Our target is a DUF1416 domain-containing protein from Actinomycetes: MTVSEAGSQAVVQGRVTQNGTAVPVGYARLLNSDGEFVAEVPLGEDGGFRFFAAPGNWTLRVLAPGDLRAERAVVASTGKVAEIDVAV

We start from this 79-residue minibinder: SEELVDKIADKITKLIKKFQKKYGAEDRPIAFGFRIDENGVYLGPINFADPDDERGKKISEELQREIYELIAEVMKEEQ

Backbone model:
């Protein structure tokens, strides 16, 4: 099986914006179905985030300065990229 | 370099599966956040086990340390 077959990876990625402008400071988090913290990544300058995740149901939580936050339900599926843009 | 990101992500995934087998945690869904850009490498915290459990906290810290070492090794090879 080659790495070009996306069957071994599930990806959740996207960008965080406010009023159409990238939010370059903050964090994206994945919480499991019990609401427990599993993983976090700082946002990129373009507001970008990327997770490699086990297949299943996750909650994506975004935290940014100014008490900005948002949550989105997301499904990670083997071999697929879940693209989700988050407005705060 | 998406090829570099994919290489590192594959290695991290394999390390996590090794940890899951070692600690009997194959049923715990794991995730990690990882990016590389021109300013550096971005790897956020990973919680391998229940954060309120001291043993789980130590395992998560060990995993995080090994992931950083893995990334450093790969980045050195790219020079």
């Amino acid at each position: 099986m080659t790495v070009s077959e996306a069957g071994s990876q599930a990806v959740v990625q996207g960008r965080v914006t406010q009023n159409g402008t990238a939010v370059p400071v903050g964090y994206a988090r994945l919480l499991n179905s019990d609401g427990e913290f599993v993983a976090e990544v700082p946002l990129g300058e373009d507001g970008g985030f990327r997770f490699f995740a086990a297949p299943g149901n996750w909650t994506l939580r975004v935290l940014a300065p100014g008490d900005l936050r948002a949550e989105r339900a997301v499904v990670a599926s083997t071999g697929k990229v879940a693209e989700i843009d988050v407005a705060v | 370099s998406e090829e570099l990101v994919d290489k590192i992500a594959d290695k991290i995934t394999k390390l996590i599966k090794k940890f899951q087998k070692k600690y009997g945690a194959e049923d715990r869904p794991i995730a990690f956040g990882f990016r590389i850009d021109e300013n550096g490498v971005y790897l956020g915290p990973i919680n391998f086990a229940d954060p309120d459990d001291e043993r789980g906290k130590k395992i998560s810290e060990e995993l995080q340390r090994e992931i950083y070492e893995l990334i450093a090794e790969v980045m050195k090879e790219e020079q």

The site spans the target's strands at V38 to P42 and G48 to A53, along with W58 and loop residues such as Q9, F37 and A54. The binder meets it with its first helix, two strands and neighboring loops. Every structure and outcome here is a computed prediction, with no experiment to confirm it.

## Round 1: F34L

We begin with F34L, and predicted binding holds about level. In the binder's first strand, leucine packs against target F52 as phenylalanine did, and adds a backbone hydrogen bond with target R50. An aromatic ring seems dispensable here. The starting design remains our baseline.

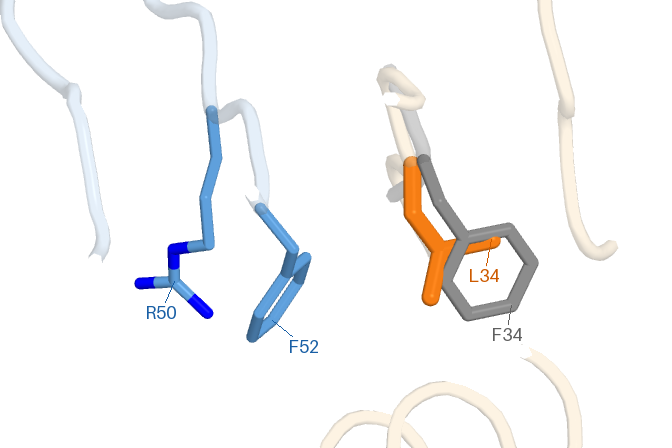
F34L beside target R50 and F52, with the old side chain gray, the new one orange and target residues blue. Each close-up shows one of several predicted models, with close polar atoms joined by dashes; a bond that most other predictions lack is treated as absent in the text.

## Round 2: A31W and G44R

After A31W and G44R, the binder is expected to lose much of its affinity. Binder A31, in the first strand, sits against target A53 and W58, while loop residue G44 shares a backbone hydrogen bond with target E40. The variant cannot be placed reliably. Crowding at either small residue is plausible, and we keep neither change.

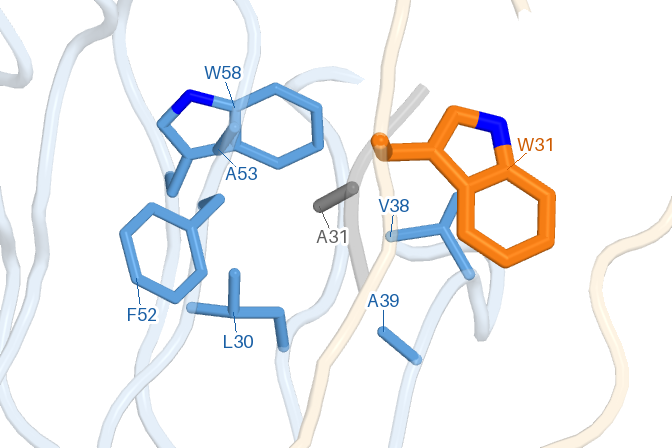
A31W amid target L30, V38, A53 and W58.

## Round 3: E2W

The change is E2W, and the predicted verdict is neutral for binding. At the start of the first helix, a salt bridge with target R50 gives way to tryptophan packing against that arginine. The trade looks even, so glutamate stays.

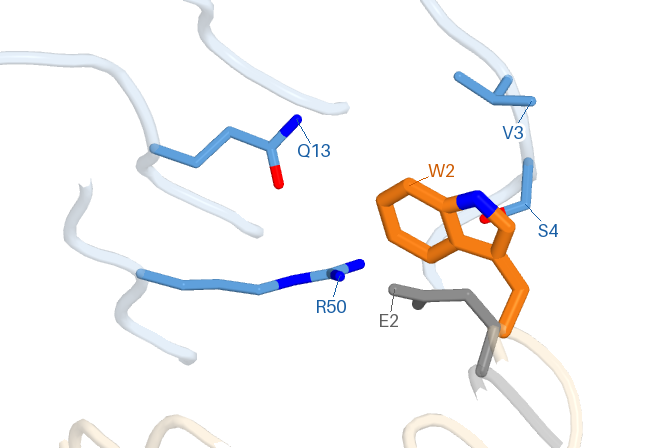
E2W near target R50.

## Round 4: T13S

For T13S, the modelled outcome against the baseline is a wash. Threonine in the first helix hydrogen-bonds to target Q9, which serine only grazes. That bond apparently contributes little, and the baseline stands.

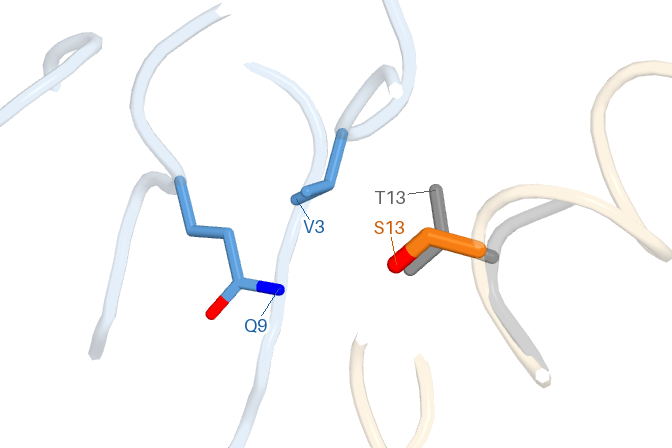
T13S near target V3 and Q9.

## Round 5: E2K, F32R and N47D

With E2K, F32R and N47D, predicted binding heads sharply downward. In the baseline, these positions touch target R50, F52 and the F37–V38 stretch, respectively; the variant has no dependable bound arrangement. Lysine could repel R50, and the other substitutions put charges against hydrophobic partners. We cannot separate the effects, and all are dropped.

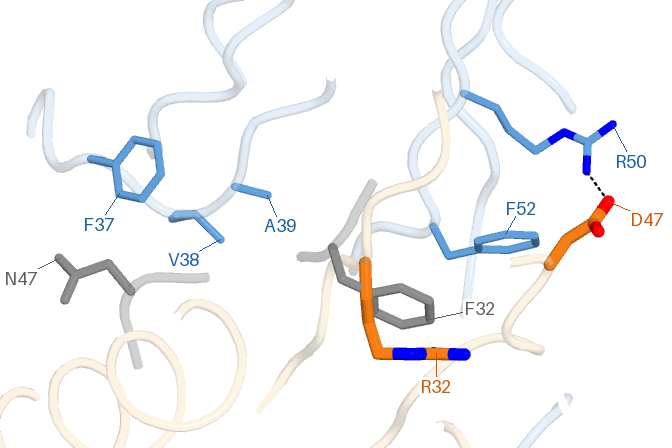
F32R and N47D with target F37, V38, R50 and F52.

## Round 6: F32L and F34I

After F32L and F34I, we expect lower affinity than the baseline's. Binder L32 keeps the strand's backbone hydrogen bond with target F52 but loses the packing against it. Binder I34 behaves like the leucine of round 1, and binder V5 now touches F52. Suspicion falls on position 32, though it does not change alone. We discard both.

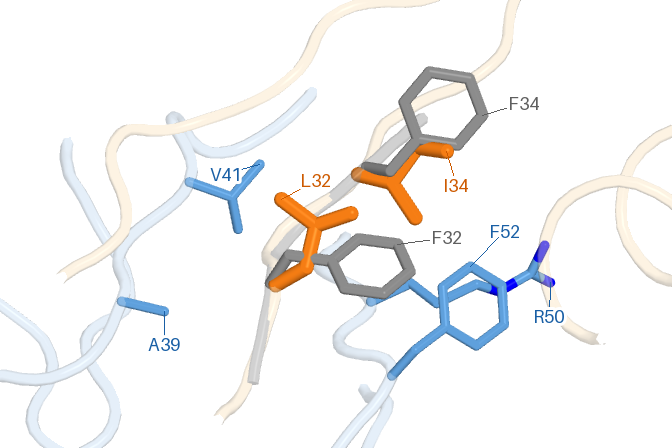
F32L and F34I beside target R50 and F52.

## Round 7: D10Q and N47V

Next come D10Q and N47V, computed to be neutral for binding. Helix residue 10 goes from brushing target Q9 to packing against it and hydrogen-bonding to target S8. In the loop, valine still touches target F37 but gives up asparagine's hydrogen bonds and its contact with target V38. Binder R35 also trades its bond to target P42 for a salt bridge with target D46. Gains and losses may cancel, and neither substitution is kept.

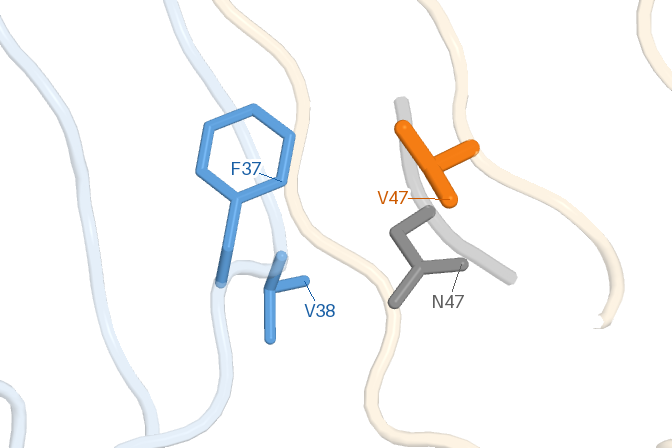
N47V beside target F37 and V38.

## Round 8: D6F

For D6F, the predicted binding outcome is a gain. The aspartate in the first helix has no lasting contact, whereas phenylalanine nestles against target A6, Q9, V11 and F52. Binder V5 now reaches F52 too, and binder A9 and D10 hydrogen-bond to Q9. The ring probably covers a largely hydrophobic patch and settles the helix onto it. This becomes our baseline.

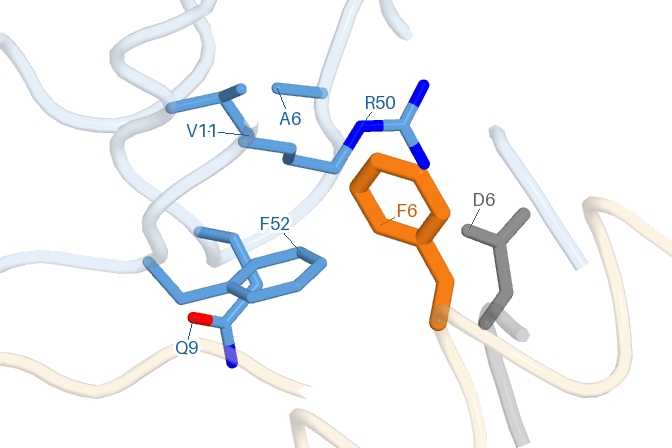
D6F among target A6, Q9, V11 and F52.

## Round 9: E2D and P29Y

E2D and P29Y together send predicted binding downward. Aspartate preserves the salt bridge with target R50. In the loop before the first strand, tyrosine keeps proline's contact with target W58 and adds target A54, but binder R28 loses a salt bridge with target E36. Perhaps proline's rigidity helps shape this loop, although the pairing leaves that open. Both are set aside.

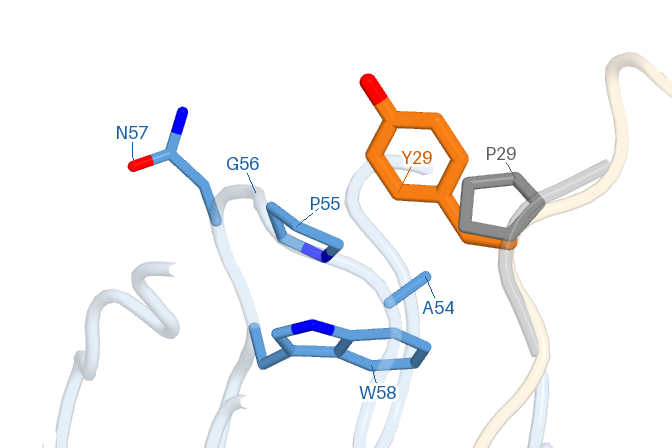
P29Y near target A54 and W58.

## Round 10: F32M

After F32M, the binder is predicted to lose affinity. Methionine retains both the backbone hydrogen bond and the packing with target F52, so the contacts alone do not explain it. A flexible chain may fit against that ring less well than phenylalanine does. Binder F32 stays.

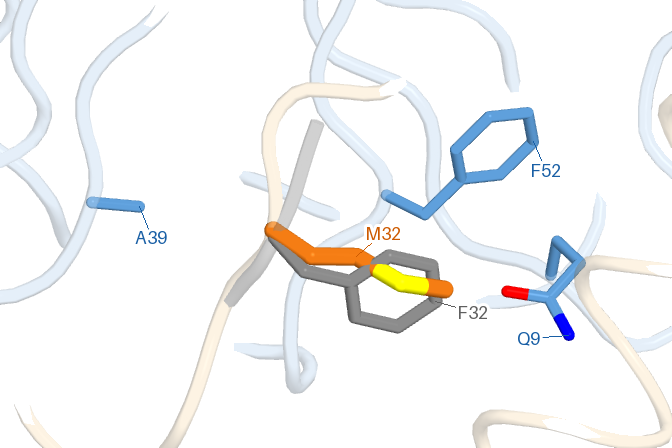
F32M beside target F52.

## Round 11: I30Y and G33A

Now I30Y and G33A, and the computed verdict is stabilizing for binding. Tyrosine keeps the loop's backbone hydrogen bond with target A54 and also packs against that residue. In the strand, alanine's methyl group rests on target V41 and F51, which glycine scarcely reaches. Either added contact could be responsible, and both substitutions enter the baseline.

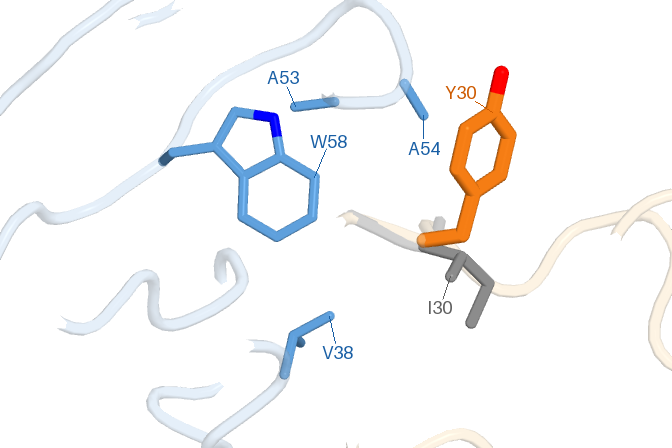
I30Y near target A53, A54 and W58.

## Round 12: A33K and I46A

For A33K and I46A, the modelled outcome is a large loss. Lysine still touches target V41 but loses F51. Alanine at loop position 46 packs against target A39, which isoleucine only skims, while binder R35 loses a hydrogen bond to target G48 and binder N47 stops packing on target V38. A long, charged chain probably suits the hydrophobic spot at 33 poorly, though I46A may contribute. Neither is kept.

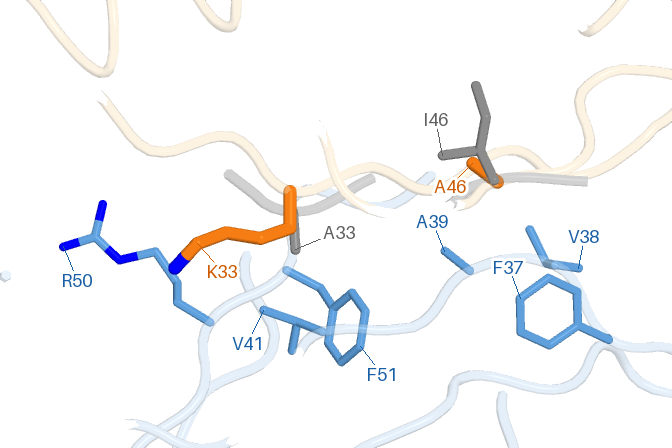
A33K and I46A with target A39, V41 and F51.

## Round 13: R28H, A31F and F32V

With R28H, A31F and F32V, predicted binding falls steeply. Histidine loses arginine's faint touch on target E36. Binder F31 keeps target W58 but exchanges A53 for V38, and binder V32 hardly reaches target F52. Backbone hydrogen bonds with target F52, A54 and E40 disappear, suggesting that the strand pairing is disrupted. The baseline is unchanged.

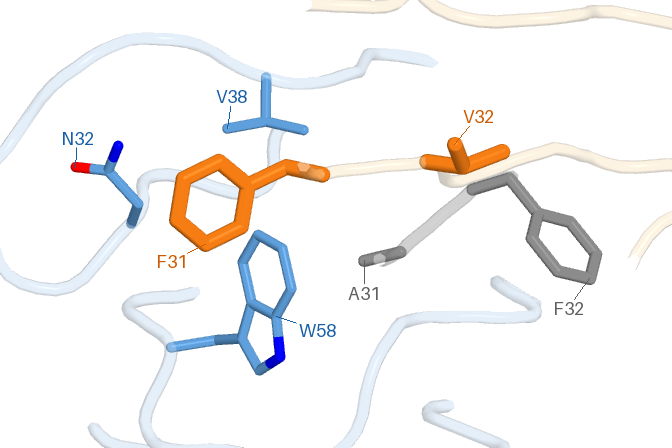
A31F and F32V near target V38 and W58, with the old binder laid onto the new pose.

## Round 14: E2P and A31K

After E2P and A31K, expected affinity is far below the baseline's, and no trustworthy complex emerges. Proline cannot form the salt bridge with target R50, and lysine would bring bulk and charge to alanine's place against target A53 and W58. Since E2W loses that bridge without penalty, position 31 is the likelier cause. We drop both.

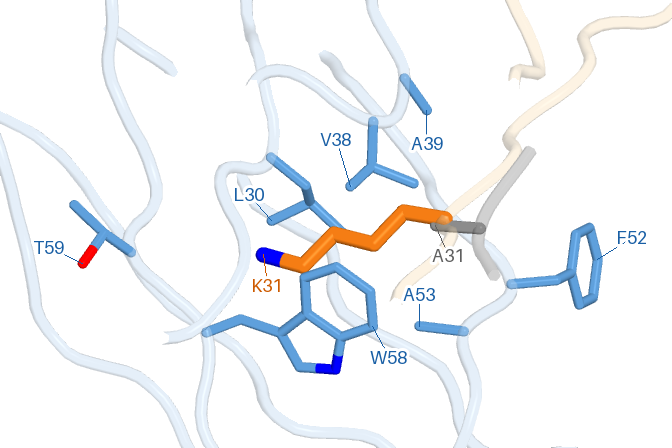
A31K near target V38, A53 and W58, with the variant laid onto the earlier design's pose.

## Round 15: Y42E, N47S and A72L

Y42E, N47S and A72L together are predicted to stabilize binding. Glutamate in the second strand packs against target P42, as tyrosine did. Serine keeps the loop's packing on target F37 and V38 and its backbone bond with V38, but loses the hydrogen bond to F37. Position 72, in the second helix, has no persistent target contact either way. The contacts leave the gain unexplained, and all three join the baseline.

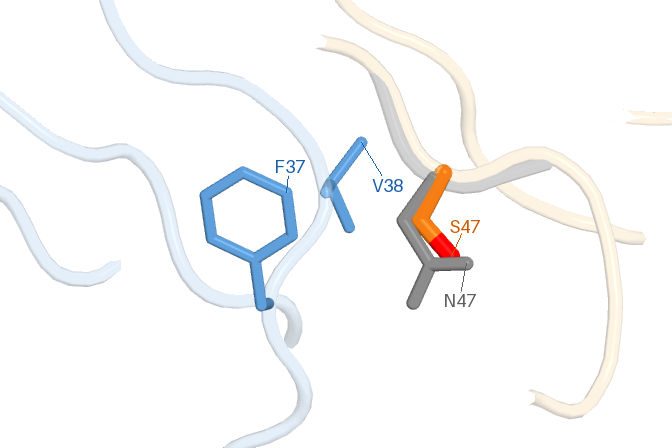
N47S beside target F37 and V38.

## Round 16: A31V, F32W and E42N

For A31V, F32W and E42N, the computed outcome is a heavy loss. Valine adds target L30, V38, A39 and F51 to alanine's contacts, and tryptophan keeps phenylalanine's interactions with target F52. But asparagine leaves target P42, binder P45 lets go of target E40, and binder R35 loses its bond to target G48. The extra bulk may wedge the partners apart, though we cannot single out a substitution. None is kept.

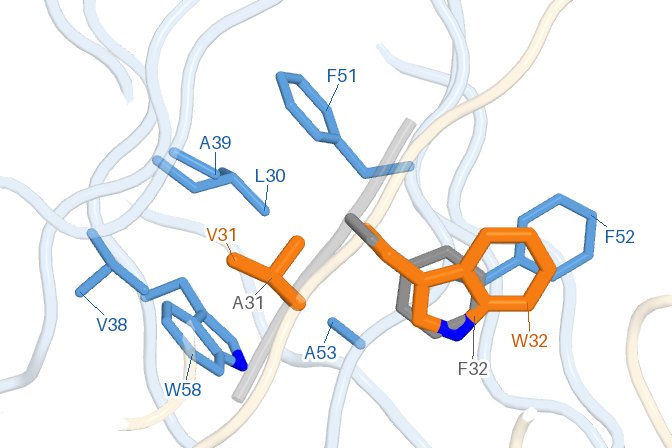
A31V and F32W among target L30, V38, F51, F52 and W58.

## The design and its target

The best design comes from round 15 and carries D6F, I30Y, G33A, Y42E, N47S and A72L. Its interface is confidently modelled, and it is predicted to bind far better than the start: SEELVFKIADKITKLIKKFQKKYGAEDRPYAFAFRIDENGVELGPISFADPDDERGKKISEELQREIYELILEVMKEEQ

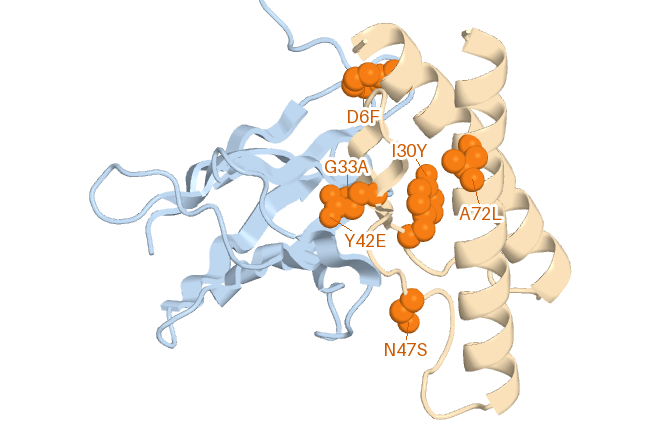
The final complex, with the target pale blue, the binder pale orange and side chains that differ from the start as orange spheres.

So what does this target want? The predictions favor backbone pairing, from binder positions 30 and 32 to target A54 and F52, and from binder 45 and 47 to target E40 and V38. They also favor phenylalanine at binder 6 and 32, both against target F52. These are the clearest side-chain preferences, each supported by a lone substitution.

Beside F32, the predictions favor alanine at binder 31 and 33, facing target A53 and W58, and V41 and F51, respectively. Tyrosine at 30, glutamate at 42 and serine at 47 are favored only as parts of combinations. There is latitude at binder 2, 13 and 34, where tryptophan, serine and leucine, respectively, are tolerated.

Avoid replacing binder F32, adding bulk at 31, or putting charge at 31 to 33. Every such variant is predicted to bind worse, though most carry other changes too. Here, a close fit that preserves the backbone pairing appears to matter more than simply adding contacts.